# A nanobody against NADH dehydrogenase [ubiquinone] 1 alpha subcomplex assembly factor 3

The nanobody covered a partly hydrophobic helix and its neighbouring strands on this Rhodobacterales assembly factor. All structures and outcomes were computed, with effects judged by comparing modelled interfaces; nothing was measured.

Target: MEINEVSFNGQPPVDSYGPGFFRVSNIIHKGALFLTLKGSIDWTGLDDLAAIIENKDDYDVVFIGMGKEISPLPKAISNRLEKAGVPFEVMNSPSACRTYNVLLSEERRVGLAVLPI

Starting nanobody: EVQLVESGGGLVEAGGSLRLSCVASGLTLEILLMAWFRQVPGQEREFVSHIFMNGRFTYYADSVKGRFTISRDNAKNAMYLQMNELKPDDTAVYYCAAYVVDPDSRDLRSYYNFWGQGTQVTVSS

Computed backbone of the complex, before any changes:
Amino acid sequence: MEINEVSFNGQPPVDSYGPGFFRVSNIIHKGALFLTLKGSIDWTGLDDLAAIIENKDDYDVVFIGMGKEISPLPKAISNRLEKAGVPFEVMNSPSACRTYNVLLSEERRVGLAVLPI
Amino acid sequence: EVQLVESGGGLVEAGGSLRLSCVASGLTLEILLMAWFRQVPGQEREFVSHIFMNGRFTYYADSVKGRFTISRDNAKNAMYLQMNELKPDDTAVYYCAAYVVDPDSRDLRSYYNFWGQGTQVTVSS
Repeated sequence: MEINEVSFNGQPPVDSYGPGFFRVSNIIHKGALFLTLKGSIDWTGLDDLAAIIENKDDYDVVFIGMGKEISPLPKAISNRLEKAGVPFEVMNSPSACRTYNVLLSEERRVGLAVLPI
Repeated sequence: EVQLVESGGGLVEAGGSLRLSCVASGLTLEILLMAWFRQVPGQEREFVSHIFMNGRFTYYADSVKGRFTISRDNAKNAMYLQMNELKPDDTAVYYCAAYVVDPDSRDLRSYYNFWGQGTQVTVSS
């Protein structure tokens, strides 16, 4: 198994991150990042739950990254995702990116919705 | 700093069982997941199994699925590999590896940043 990331079906891993950005396929994405098998989807963050819900068939689980520190989803948000049948897990953003990359390298159907640090 | 110590290897007859252990020490940072790899001299290192330390995900190479079971004990920072129905083809040095989260490292393209010394498993026919 290679220790470098692997791209599957055009769905890229996250290369790196820093304050206010993520690097994906050597392109800087400022602000929040939403990745599915369709690639990078325009997303302003957790005020846009419709994007996560509308794309729920693209993944078996979406990892939601809450920024620099571990923070729970607001209950109203988690209730809306649960009611819509969205399978999700919440982490800080660096952990969400790392978990997404590992599972993507195993050809798992995963999504990533991360707020910047 | 972080050290991984494997144990439980040995000589076993085909069809037998072994249980490998790996204990991490010297931790100042979180371990995201731990893994087993194996290597036959002159061949590339082969992935065997991994387990996320939060308990949510496990994964097995096709060659060992159904025969090997990975588990963890977070109180001891340990993982285990129960190896059943062993075959001569399972003969290898088994390595423990860990993906330790370094919050100062923002490059996400490298995994498994700590490795043990390995433990020999020999399966006789």

Numbering is sequential along each chain, rather than by an antibody scheme. Initially, CDR2 lay over target F63, E89 and L103, while CDR3 spanned target V14 to Y17 and the helix residues R98, N101 and V102.

## Round 1: R106->E and Y111->H

This pair underperformed the starting design in silico. In CDR3, R106 had packed against target Y17 and paired with its backbone, while Y111 had contacted target N101 and V102. The variant could not be docked reliably, leaving the cause unresolved.

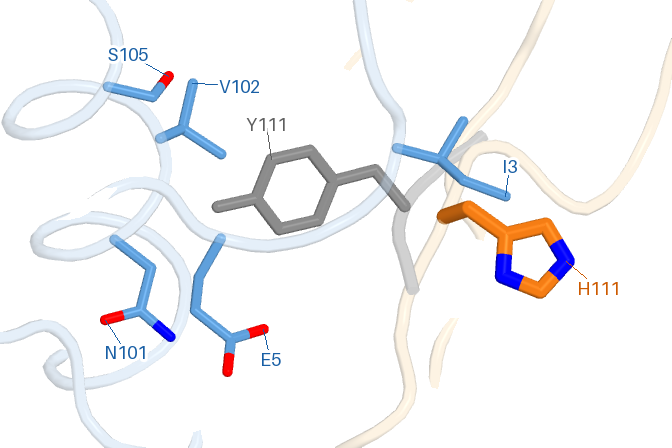
Y111->H overlaid on the earlier pose near target N101 and V102, with the old side chain gray, the new orange and target residues blue. In every panel, a dashed line is a polar contact in that particular model; some don't hold up in repeat predictions, and the text doesn't count them.

## Round 2: F52->L and L108->V

Predicted binding was stronger, and both substitutions entered the running best. In CDR2, residue 52 traded target T99, V102 and L103 for F63 and E89. In CDR3, V108 kept target Y17 and R98, released V14 to S16, and hydrogen-bonded through its backbone to target N101. Smaller hydrophobic side chains may have let the loops settle better, though neither was tested alone.

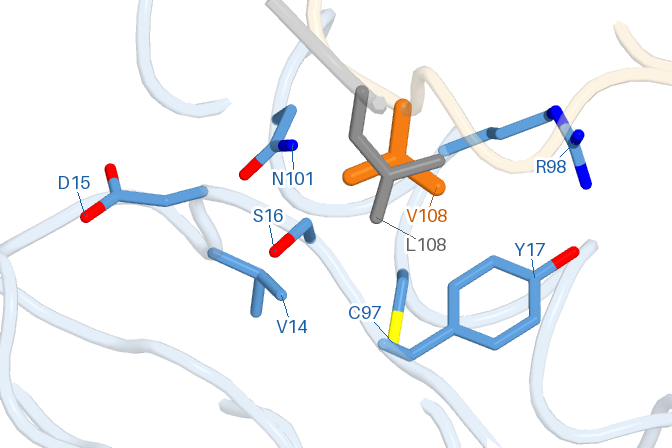
L108->V among target Y17, R98 and N101.

## Round 3: L33->Y and Y112->D

The variant ranked lower than the running best. In CDR1, tyrosine met the same target residues as leucine, V102 and L103. In CDR3, D112 gave up tyrosine's packing on target V102, and Y111 lost its hydrogen bond to target E106. Replacing a ring with a charge beside this hydrophobic patch plausibly contributed.

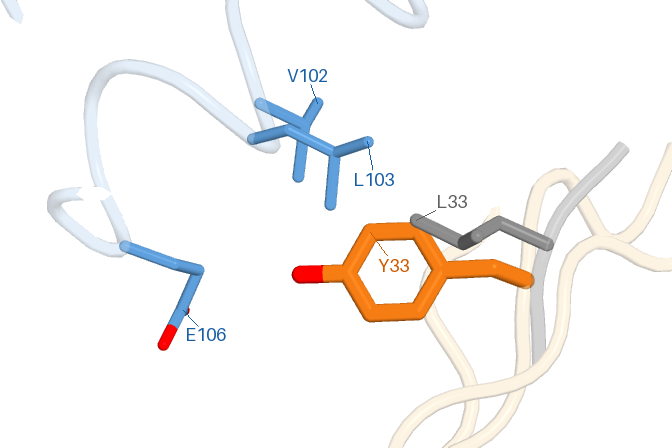
L33->Y beside target V102 and L103.

## Round 4: V101->I and R109->P

Predicted affinity was far lower. Both CDR3 positions only grazed the target before and after, but nearby Y111 lost its hold on target E106. Proline restricts the backbone and lacks an amide hydrogen, so it may have distorted the loop, although isoleucine's share is unknown.

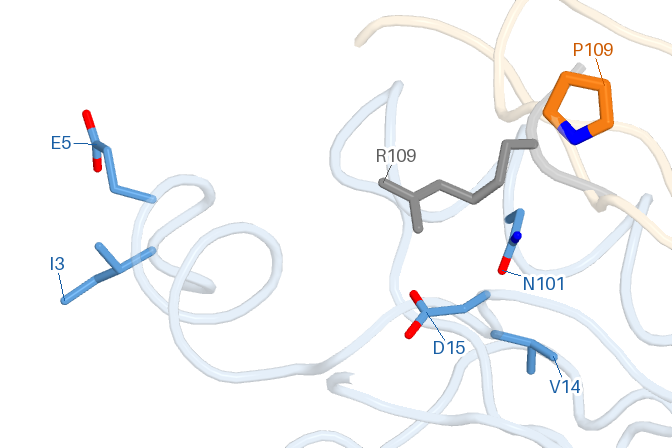
R109->P near target V14, D15 and N101.

## Round 5: L52->P and Y111->E

These substitutions made predicted binding much weaker. P52 abandoned target F63 and E89, and binder R56 lost its backbone hydrogen bond to E89. Y111 had packed against and hydrogen-bonded to target E106, whereas glutamate, which that acid would likely repel, only brushed V102. Both loops lost support.

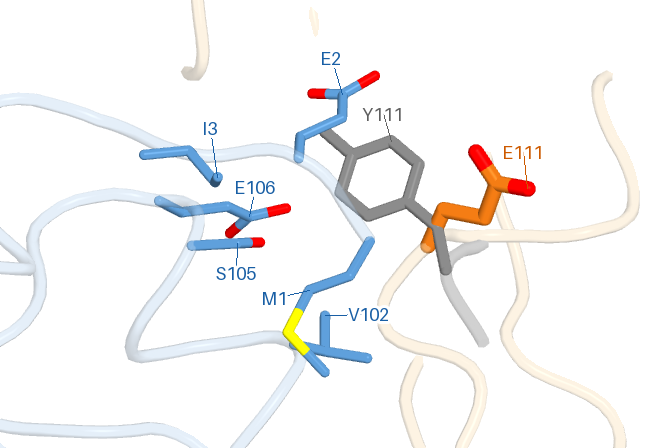
Y111->E near target V102 and E106.

## Round 6: G55->A

Alanine underperformed in silico. Like glycine, it scarcely reached target E89, but binder L33, H50 and L52 lost packing on target L103, R108 and E89, respectively. This CDR2 position may need glycine's backbone freedom.

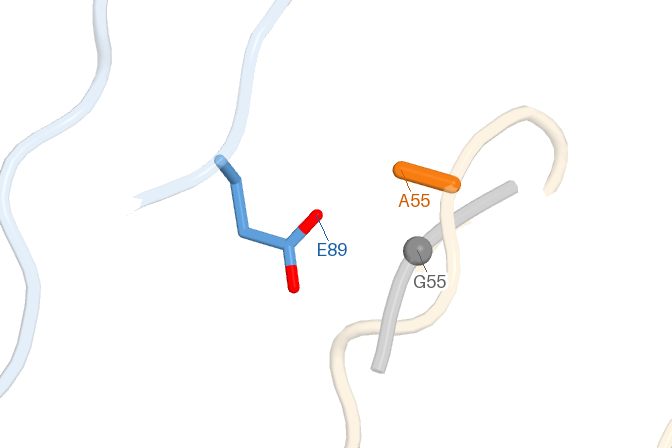
G55->A beside target E89.

## Round 7: Y111->I

Isoleucine was predicted to bind more weakly. It skimmed target V102 and S105 without replacing tyrosine's packing or hydrogen bond on target E106, although binder H50 picked up a bond to that acid. Hydrophobicity alone seemed insufficient without tyrosine's reach and hydroxyl.

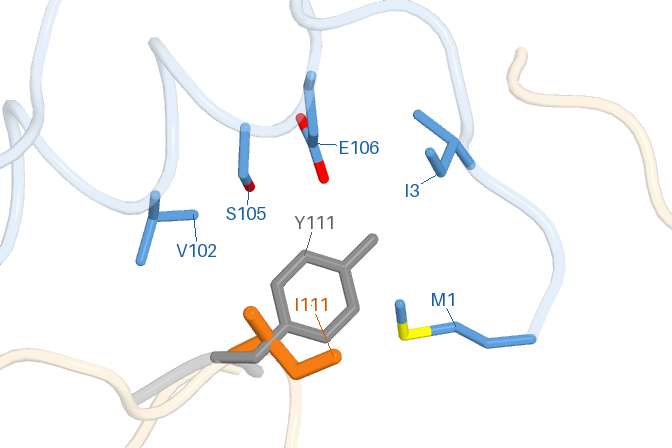
Y111->I near target V102, S105 and E106.

## Round 8: L52->V and G55->R

Together these ranked lower. V52 exchanged target F63 and E89 for T99. R55 formed a salt bridge with target E89 and hydrogen-bonded to the V90 backbone, but binder R56 lost its backbone bond to E89. Shortening the leucine or removing the glycine may have cost more than the charge pair returned.

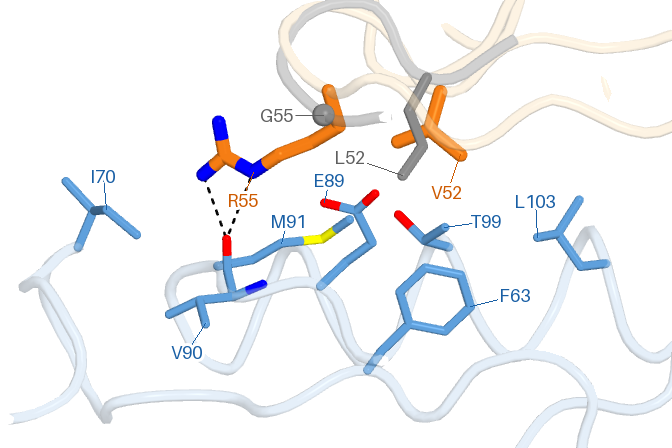
L52->V and G55->R near target F63, E89, V90 and T99.

## Round 9: F57->Y

Tyrosine outperformed phenylalanine in silico and joined the running best. This CDR2 residue retained its packing on target V61, E89 and L103 and its backbone hydrogen bond to E89, while binder L52 gained target M91. The hydroxyl had no evident partner, so the contacts only partly explained the gain.

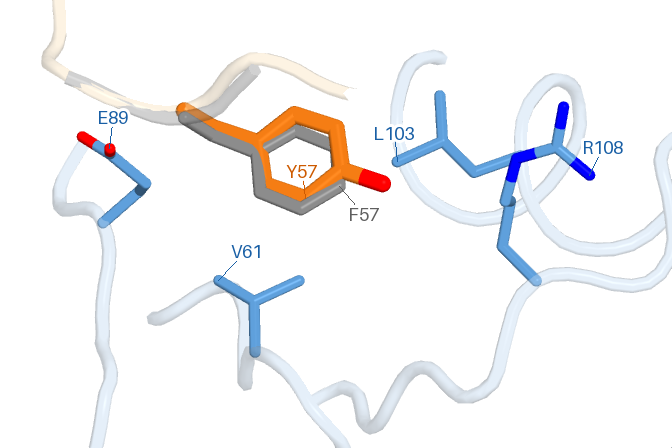
F57->Y against target V61, E89 and L103.

## Round 10: D107->N and Y111->L

The pair ranked far lower than the updated running best. In CDR3, residue 107 remained marginal, brushing target R98 but no longer D15. L111 just reached target S105 and, like isoleucine, forfeited tyrosine's hydrogen bond and packing on target E106.

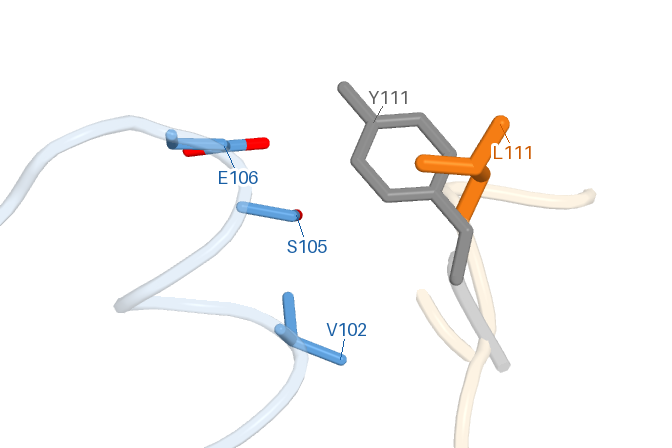
Y111->L near target V102, S105 and E106.

## Round 11: Y99->F

Predicted affinity was essentially unchanged, and Y99 was kept. Phenylalanine preserved this CDR3 residue's packing on target R98 and V102 but dropped the hydrogen bond to R98, suggesting that the hydroxyl added little in this pose.

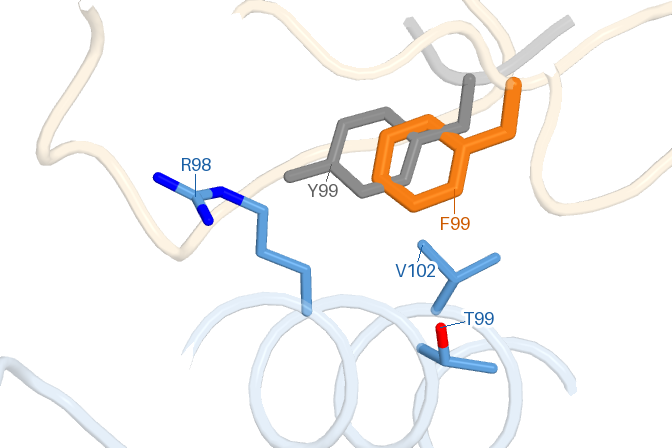
Y99->F beside target R98 and V102.

## Round 12: D107->N

On its own, this substitution left the ranking about level and was not adopted. Aspartate's faint contacts with target D15 and R98 disappeared at no apparent cost. That pointed to Y111->L as the likely main source of the loss in round 10.

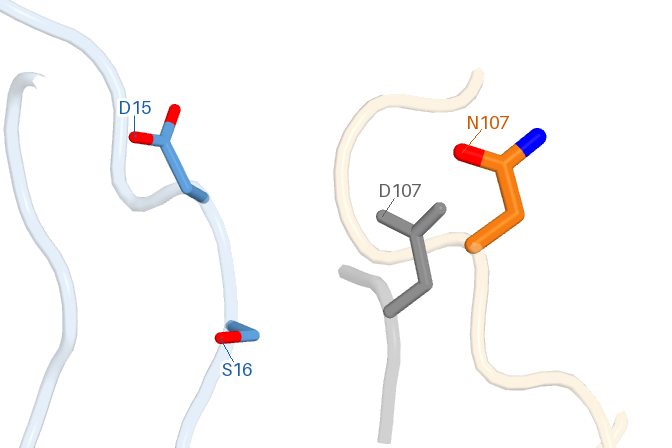
D107->N near target D15 and S16.

## Round 13: N113->R

Predicted affinity was higher, and the substitution was carried forward. Asparagine had made no lasting target contact from this CDR3 position. Arginine formed salt bridges with target E2 and E106, packed against E2 and paired with its backbone. A long, positive side chain seemed well suited to linking the target's N-terminal strand and helix through these acids.

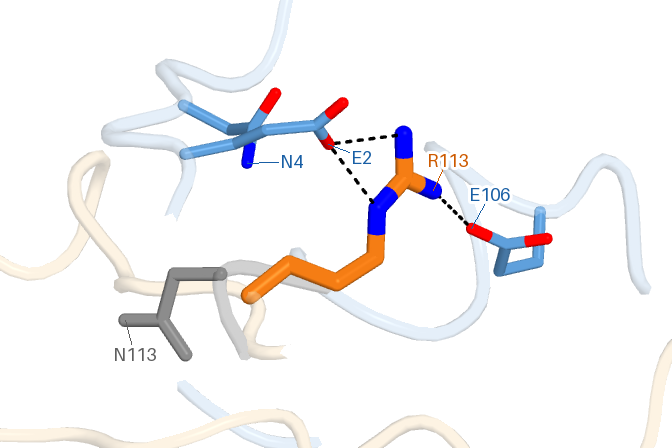
N113->R near target E2 and E106, with the old binder overlaid on the new pose.

## Round 14: Y57->G

With glycine, predicted binding was weaker. The backbone hydrogen bond to target E89 survived, but packing on target V61 and L103 vanished, as did binder R56's bond to the target F88 backbone. The ring probably mattered as cover for that hydrophobic patch.

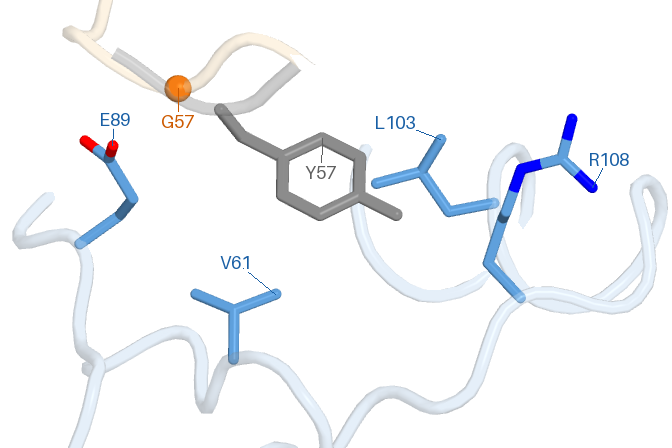
Y57->G near target V61, E89 and L103.

## Round 15: R106->T

Threonine ranked lower, so R106 stayed. It kept arginine's packing on target Y17 and added hydrogen bonds to target D15 and N101. However, binder R109 and Y111 lost their backbone pairing with target V6 and N4, respectively. The local gains may have pulled CDR3 away from the N-terminal strand.

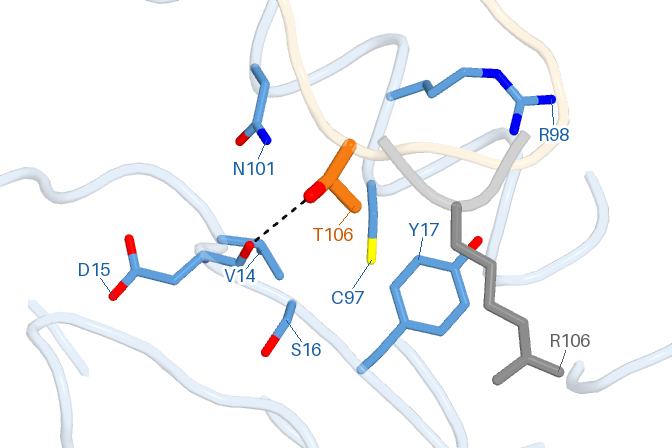
R106->T near target D15, Y17 and N101, with the old binder overlaid on the new pose.

## What the target wants from a binder

The overall best design came from round 13 and combined F52->L, F57->Y, L108->V and N113->R. It ranked far higher than the start, with a confidently predicted interface.

Final nanobody: EVQLVESGGGLVEAGGSLRLSCVASGLTLEILLMAWFRQVPGQEREFVSHILMNGRYTYYADSVKGRFTISRDNAKNAMYLQMNELKPDDTAVYYCAAYVVDPDSRDVRSYYRFWGQGTQVTVSS

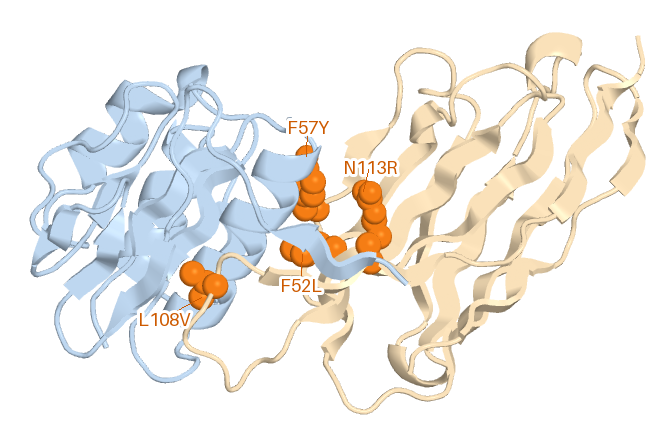
The final complex, with the target pale blue, the binder pale orange and substituted side chains as orange spheres.

The predictions favor a CDR3 whose backbone at 109, 111 and 113 pairs with target V6, N4 and E2. They favor arginine at binder 113 for target E2 and E106, and tyrosine at 111, which finally packed on target N4, V6 and V102 and hydrogen-bonded to target S105. R106 and a compact V108 suit the surface around target Y17, while an aromatic at binder 99 covers target V102.

In CDR2, the models favor leucine at 52, glycine at 55 and tyrosine at 57, covering target V61 and L103 with backbone bonds to target E89. They argue against replacing binder Y111 or G55, removing the ring at 57 and, less certainly, introducing prolines at 52 or 109 or acids at 111 or 112. New hydrogen bonds or salt bridges were no predicted bargain when existing backbone bonds were lost.